The target is a 2Fe-2S iron-sulfur cluster binding domain-containing protein from Heliobacteriaceae: MIPVTFVTHDGEISVQAAEGTTLLEAGLKNGVDIEYSCKDGRCGVCQVTVLEGEENLSEPDIDEVDELFDRIDDGVRLACKAVILGPVKIRVR

The starting design is a 64-residue helical minibinder: SVRAPVRFMRRIVARSGDPEAERRFTHYFDEFAAAAGDRERAMAIFREFKRRALASPSLLRVIQ

Predicted complex (target, then binder):
Amino acid sequence: MIPVTFVTHDGEISVQAAEGTTLLEAGLKNGVDIEYSCKDGRCGVCQVTVLEGEENLSEPDIDEVDELFDRIDDGVRLACKAVILGPVKIRVR
Amino acid sequence: SVRAPVRFMRRIVARSGDPEAERRFTHYFDEFAAAAGDRERAMAIFREFKRRALASPSLLRVIQ
Repeated sequence: MIPVTFVTHDGEISVQAAEGTTLLEAGLKNGVDIEYSCKDGRCGVCQVTVLEGEENLSEPDIDEVDELFDRIDDGVRLACKAVILGPVKIRVR
Repeated sequence: SVRAPVRFMRRIVARSGDPEAERRFTHYFDEFAAAAGDRERAMAIFREFKRRALASPSLLRVIQ
């Protein structure tokens, strides 16, 4: 299990996630209010900001790069695409 | 900054292992450098790369 921290309007939510799950799956399973629509990275609704541990997420795929482009360099990822590989801290909206 | 799109393109070209594909796609790195500071042009270059990469058998196999 991997420690993941979600920073929300109401404070921080710390969870334990299985390696290989997406940020969206981990967040929704633990009651974190992450917006989503398509779940395949084409709509851009599930944007989150990586505060710590960006190297511990899977590399963006072509659809995520197409949707986010240079916002990835600012730490933005799509929660429905980003796979958890190690400890990470995420700001939700 | 456009570091993430450039890193992505370099990664899939390198993973293809196909010298012909590497030769055909190398110019995109120079085009990106020339488009520094012009976000719309950089995005257009990336989308043309994407269109051609999806049509390339060797890149399609490794595109993720």

The site runs from Glu59 to Asp73 of the target and is partly helix, partly loop. It is strongly acidic, with hydrophobic Ile62, Val65, Phe69 and Ile72 set among the carboxylates. All structures and outcomes here come from computation, and none from experiment. Each trial alters the running best, initially the starting design, and substitutions are always in the binder.

Trial 1 changes Phe8 to Asp and Lys50 to His. Phe8, in helix 1, lies against the target's Asp61, Ile62 and Val65, while Lys50, in helix 3, touches Ile62 and forms salt bridges with Asp63 and Asp66. The result is a large predicted loss. The binder cannot be placed reliably, so its new contacts are unknown. Adding a carboxylate and removing a positive charge probably both suit this acidic site poorly, but their effects cannot be separated.

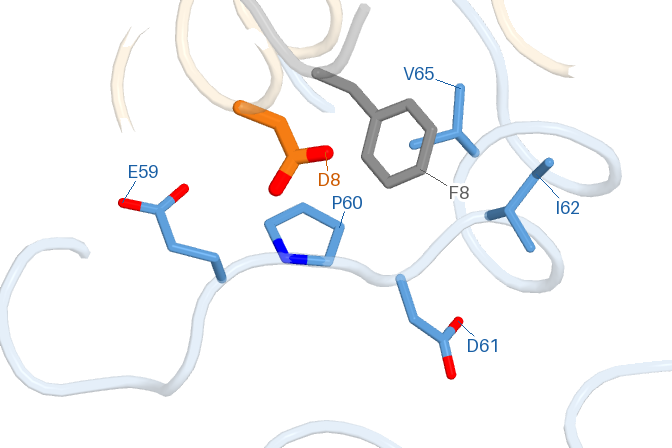
Phe8 to Asp, with the old side chain in gray, the new one in orange and target residues, including Asp61, Ile62 and Val65, in blue. Dashes in these pictures mark polar contacts in a single prediction; only those that persist from model to model count as bonds in the text.

Trial 2 makes Arg3 to His and Arg11 to Val, both in helix 1. The backbone of Arg3 hydrogen-bonds to target Asp73, and Arg11 rests on target Glu59 and hydrogen-bonds to the backbone of Pro60. Predicted binding is about the same, and neither substitution is kept. His3 retains the backbone bond, Val11 has no lasting contact, and binder Arg39 stops packing against target Asp70. Neither replaced side chain seems essential.

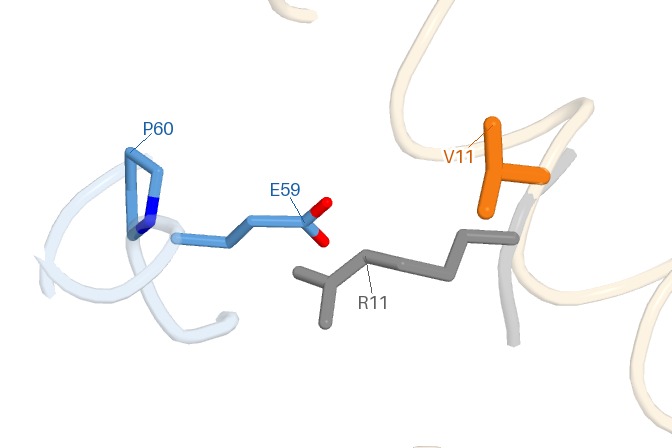
Arg11 to Val, beside target Glu59 and Pro60.

Trial 3 changes Ala4 to Asn in helix 1. The alanine sits against target Ile72, with its backbone hydrogen-bonded to Asp73. By the model, the variant is less likely to bind. Asn4 keeps these contacts and adds a hydrogen bond to Asp73, so the contacts alone do not explain the loss.

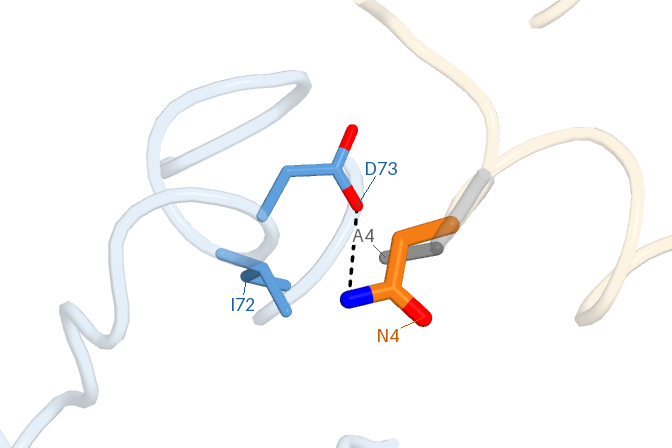
Ala4 to Asn, with target Ile72 and Asp73.

In trial 4, Phe46 to Val replaces a helix 3 ring that spans the target's Val65, Asp66 and Phe69. A large predicted loss follows, and no dependable bound arrangement emerges. Valine is probably too short to cover this hydrophobic patch at the center of the site.

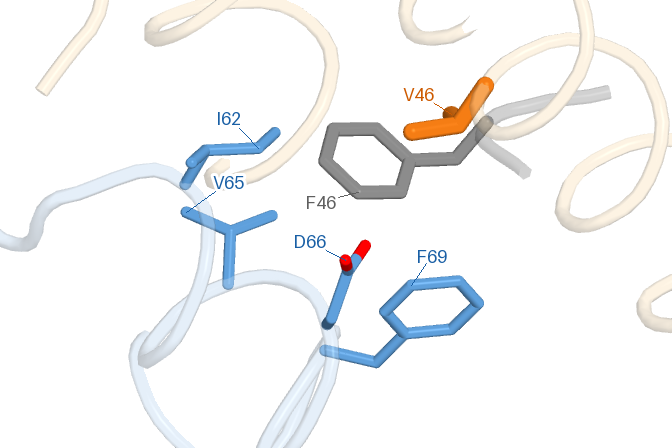
Phe46 to Val, facing target Ile62, Val65, Asp66 and Phe69.

Trial 5 takes Arg39 to Leu in helix 3, where the arginine lies along target Asp70 and forms a salt bridge with it. The prediction hardly moves, and the running best stays. Leu39 touches both Phe69 and Asp70 of the target, so added nonpolar contact may offset the missing charge pair.

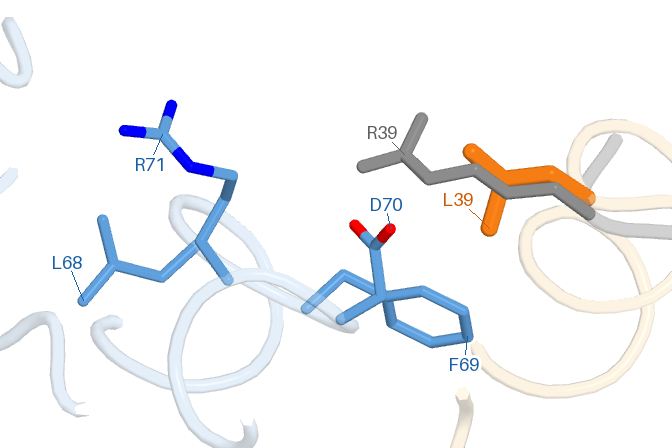
Arg39 to Leu, near target Leu68, Phe69, Asp70 and Arg71.

Trial 6 combines Phe8 to Val with Met43 to Lys. Phe8 covers the target's Asp61, Ile62 and Val65, and Met43, in helix 3, meets its Phe69. This is a predicted gain, and the variant becomes the running best. Val8 still touches Ile62 and Val65, Lys43 still touches Phe69, and the binder's Ile12, Phe46 and Phe49 now reach target Ile62. A smaller residue at position 8 may let the helices settle around Ile62, and lysine adds a charge that complements the site. Either substitution, or both, could be responsible.

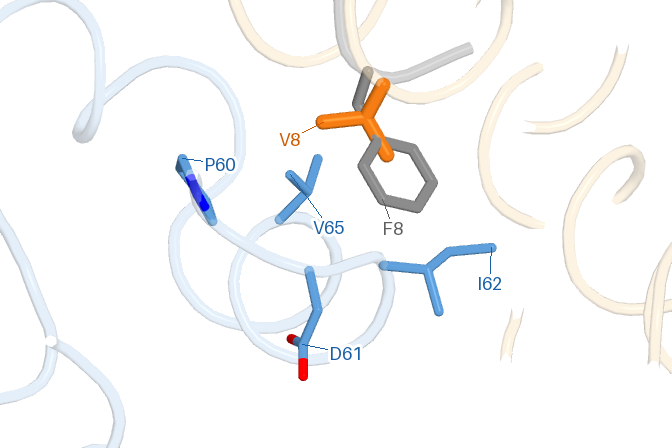
Phe8 to Val, with target Pro60, Asp61, Ile62 and Val65.

Trial 7 changes Ala33 to Arg, at a helix 2 position with no persistent target contact. The design is about as likely to bind as before, by the model, and the substitution is dropped. Arg33 does not engage the target either, which suggests that extra positive charge does little this far away.

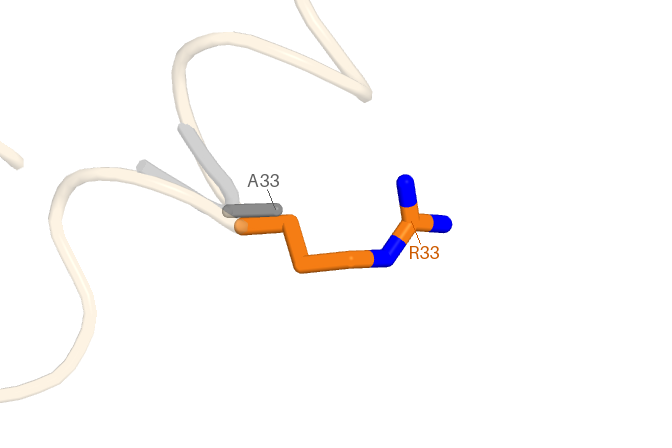
Ala33 to Arg, with no target residue near enough to draw.

Trial 8 pairs Ala42 to Tyr with Arg47 to His, both in helix 3. Ala42 touches target Phe69, and Arg47 forms a salt bridge with target Asp66. Together the substitutions give a predicted loss. Tyr42 remains against Phe69, but His47 makes no stable contact. The cause could be the missing salt bridge, the bulk of tyrosine, or both.

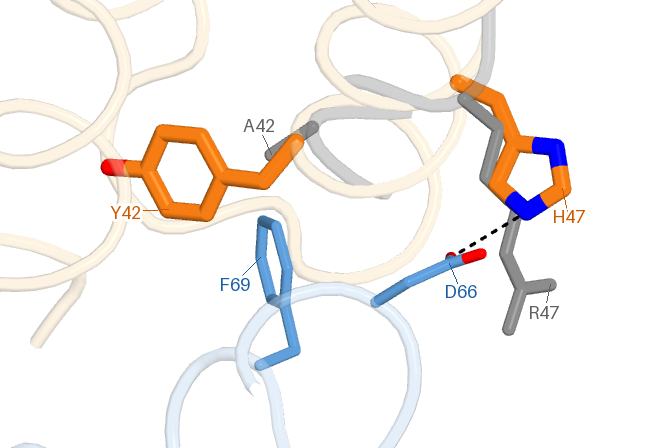
Ala42 to Tyr and Arg47 to His, with target Asp66 and Phe69.

Trial 9 makes Ala42 to Val alone, at the same contact with target Phe69. The model finds this design less likely to bind. Val42 only grazes the ring, and the binder's Val2, Pro5 and Phe32 lose contact with it while Arg47 picks it up. A branched side chain here probably disturbs how Phe69 sits among its binder neighbors.

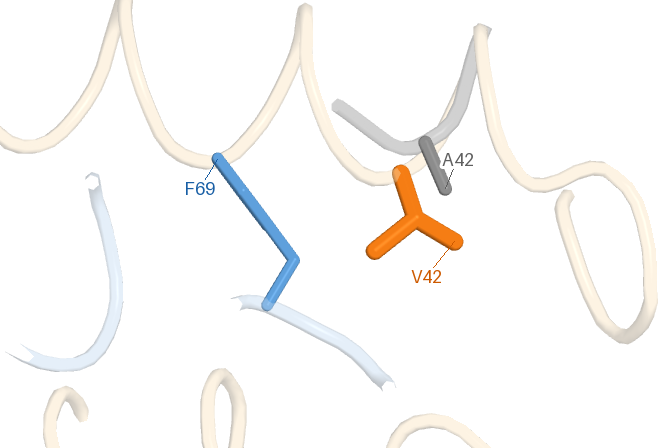
Ala42 to Val, next to target Phe69.

Trial 10 changes Val8 to Phe and Glu40 to Arg. Val8 contacts the target's Ile62 and Val65, whereas Glu40, in helix 3, has no regular partner on the target. The outcome is a predicted loss. Phe8 regains target Asp61 and Arg40 stays out of contact, but binder Ile12 and Phe46 come away from target Ile62, and binder Ser1 from target Asp73. This fits the idea that a ring at position 8 obstructs nearby packing, although an effect of Arg40 cannot be excluded.

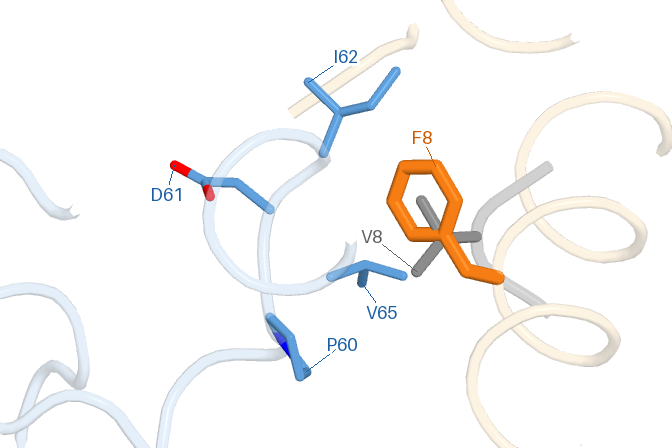
Val8 to Phe, with target Pro60, Asp61, Ile62 and Val65.

Trial 11 is Arg11 to Ile. In the running best, this arginine lies against target Glu59, forms a salt bridge with it and hydrogen-bonds to the backbone of Pro60. Predicted binding is essentially unchanged, so arginine stays. Ile11 merely brushes Glu59. The polar contacts at this edge seem to be worth little, perhaps because water competes for them.

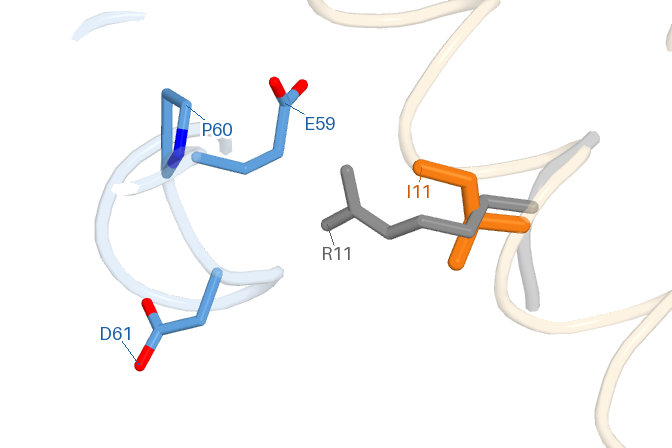
Arg11 to Ile, beside target Glu59, Pro60 and Asp61.

Trial 12 joins Lys50 to Leu with Ile63 to Glu. Lys50 pairs with the target's Asp63 and Asp66, and both it and binder Ile63, in helix 4, touch target Ile62. By the model, the variant is far less likely to bind, and it yields no trustworthy complex. Leucine cannot form salt bridges, and glutamate would bring negative charge to a hydrophobic contact surrounded by acids. Both variants lacking Lys50 fare badly, though each carries another substitution that could be responsible.

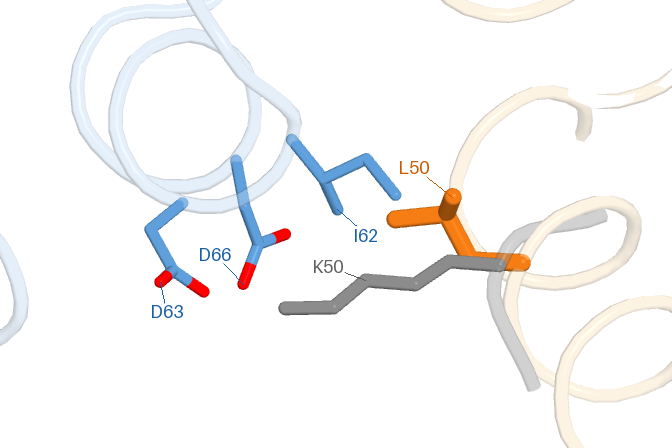
Lys50 to Leu, facing target Ile62, Asp63 and Asp66.

Trial 13 changes Pro5 to Val and Lys43 to Val. Pro5, early in helix 1, rests on the target's Val65 and Phe69, and Lys43 also meets Phe69. The pair produces a predicted loss. The valines preserve those contacts, although binder Arg39 no longer packs against target Asp70. The contacts explain little here, and lost positive charge or altered helix geometry may contribute.

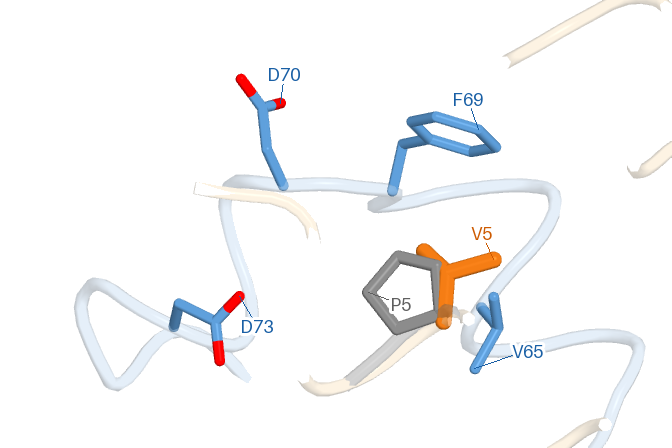
Pro5 to Val, with target Val65, Phe69, Asp70 and Asp73.

In trial 14, Phe32 to Val replaces a helix 2 ring that leans on target Phe69. The design is more likely to bind, by the model, and becomes the running best. Val32 scarcely reaches Phe69, and no new contact accounts for the gain. One possibility is that the smaller side chain relieves crowding around the target's ring.

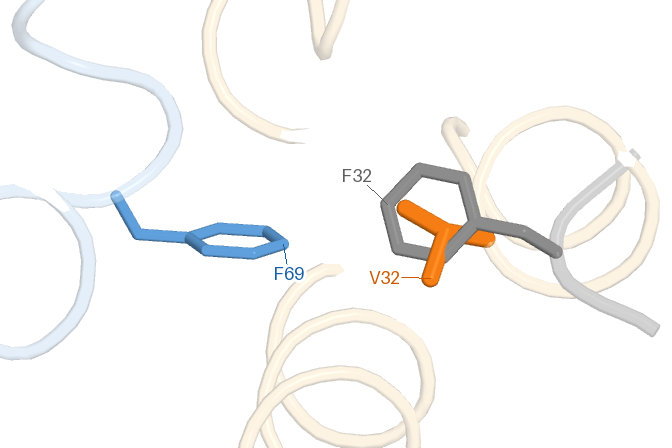
Phe32 to Val, near target Phe69.

Trial 15 changes Ala4 to Ser, where alanine touches target Ile72 and bonds through its backbone to Asp73. There is no appreciable predicted change, and alanine is retained. Ser4 keeps those contacts, and both it and binder Ser1 gain hydrogen bonds to Asp73. As with asparagine, extra hydrogen bonding brings no predicted benefit, though the smaller serine may fit more easily.

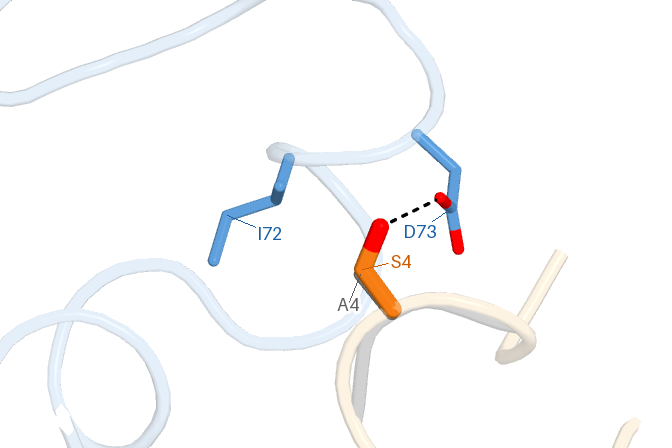
Ala4 to Ser, with target Ile72 and Asp73.

Trial 16 combines Ser56 to Asn with Ile63 to Leu. Ser56 lies in a loop without sustained target contact, and Ile63 touches target Ile62. The prediction stays level, and neither substitution is carried forward. Asn56 remains clear of the target and Leu63 maintains the contact, suggesting that a similar aliphatic side chain serves about as well.

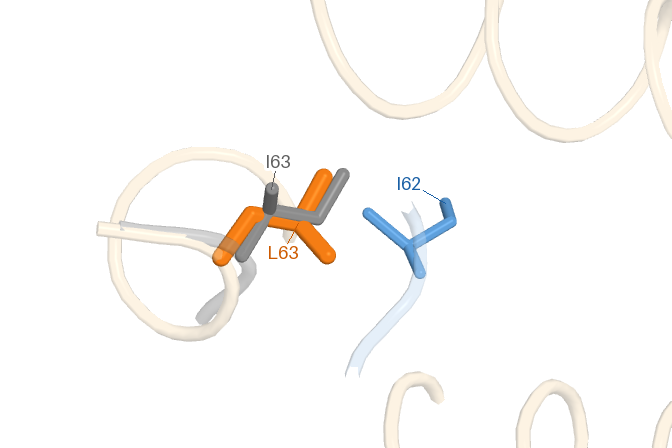
Ile63 to Leu, against target Ile62.

The best design overall comes from trial 14 and carries Phe8 to Val, Phe32 to Val and Met43 to Lys. It shows a large predicted gain over the start, and its interface is modelled with confidence.

Its sequence is: SVRAPVRVMRRIVARSGDPEAERRFTHYFDEVAAAAGDRERAKAIFREFKRRALASPSLLRVIQ

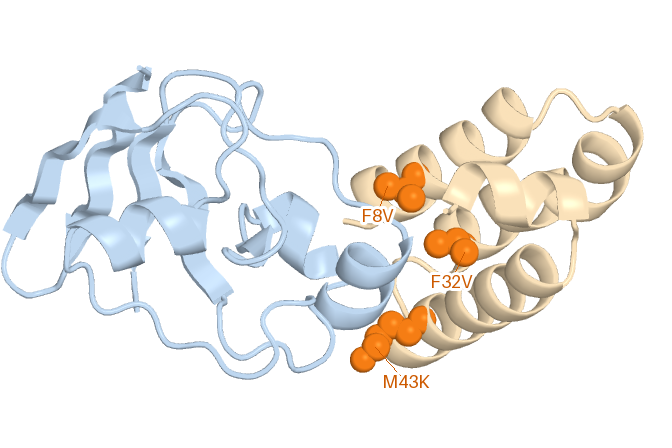
The whole final complex, with the target in pale blue, the binder in pale orange and the side chains that differ from the start as orange spheres.

The predictions favor a binder that fits closely around the target's Ile62, Val65 and Phe69 and meets the neighboring acids with positive charge. Binder helix 3 carries much of this interface. The clearest case is for a large hydrophobic side chain like Phe46. Lys50 and Arg47, which pair with the target's central aspartates, also look worth keeping, as do Pro5 and Lys43 beside target Phe69, although the evidence for each comes from paired substitutions.

Around that center, the model prefers modest side chains on the binder: valine at 32 and probably at 8, alanine at 42, alanine or serine at 4, and isoleucine or leucine at 63. Positions 3, 11, 33, 39 and 56 tolerate the substitutions tried, and extra hydrogen bonds to target Asp73 bring no predicted gain. The predictions argue against shrinking Phe46, enlarging Ala42 or putting asparagine at position 4, and, less certainly, against placing acidic side chains next to target Ile62.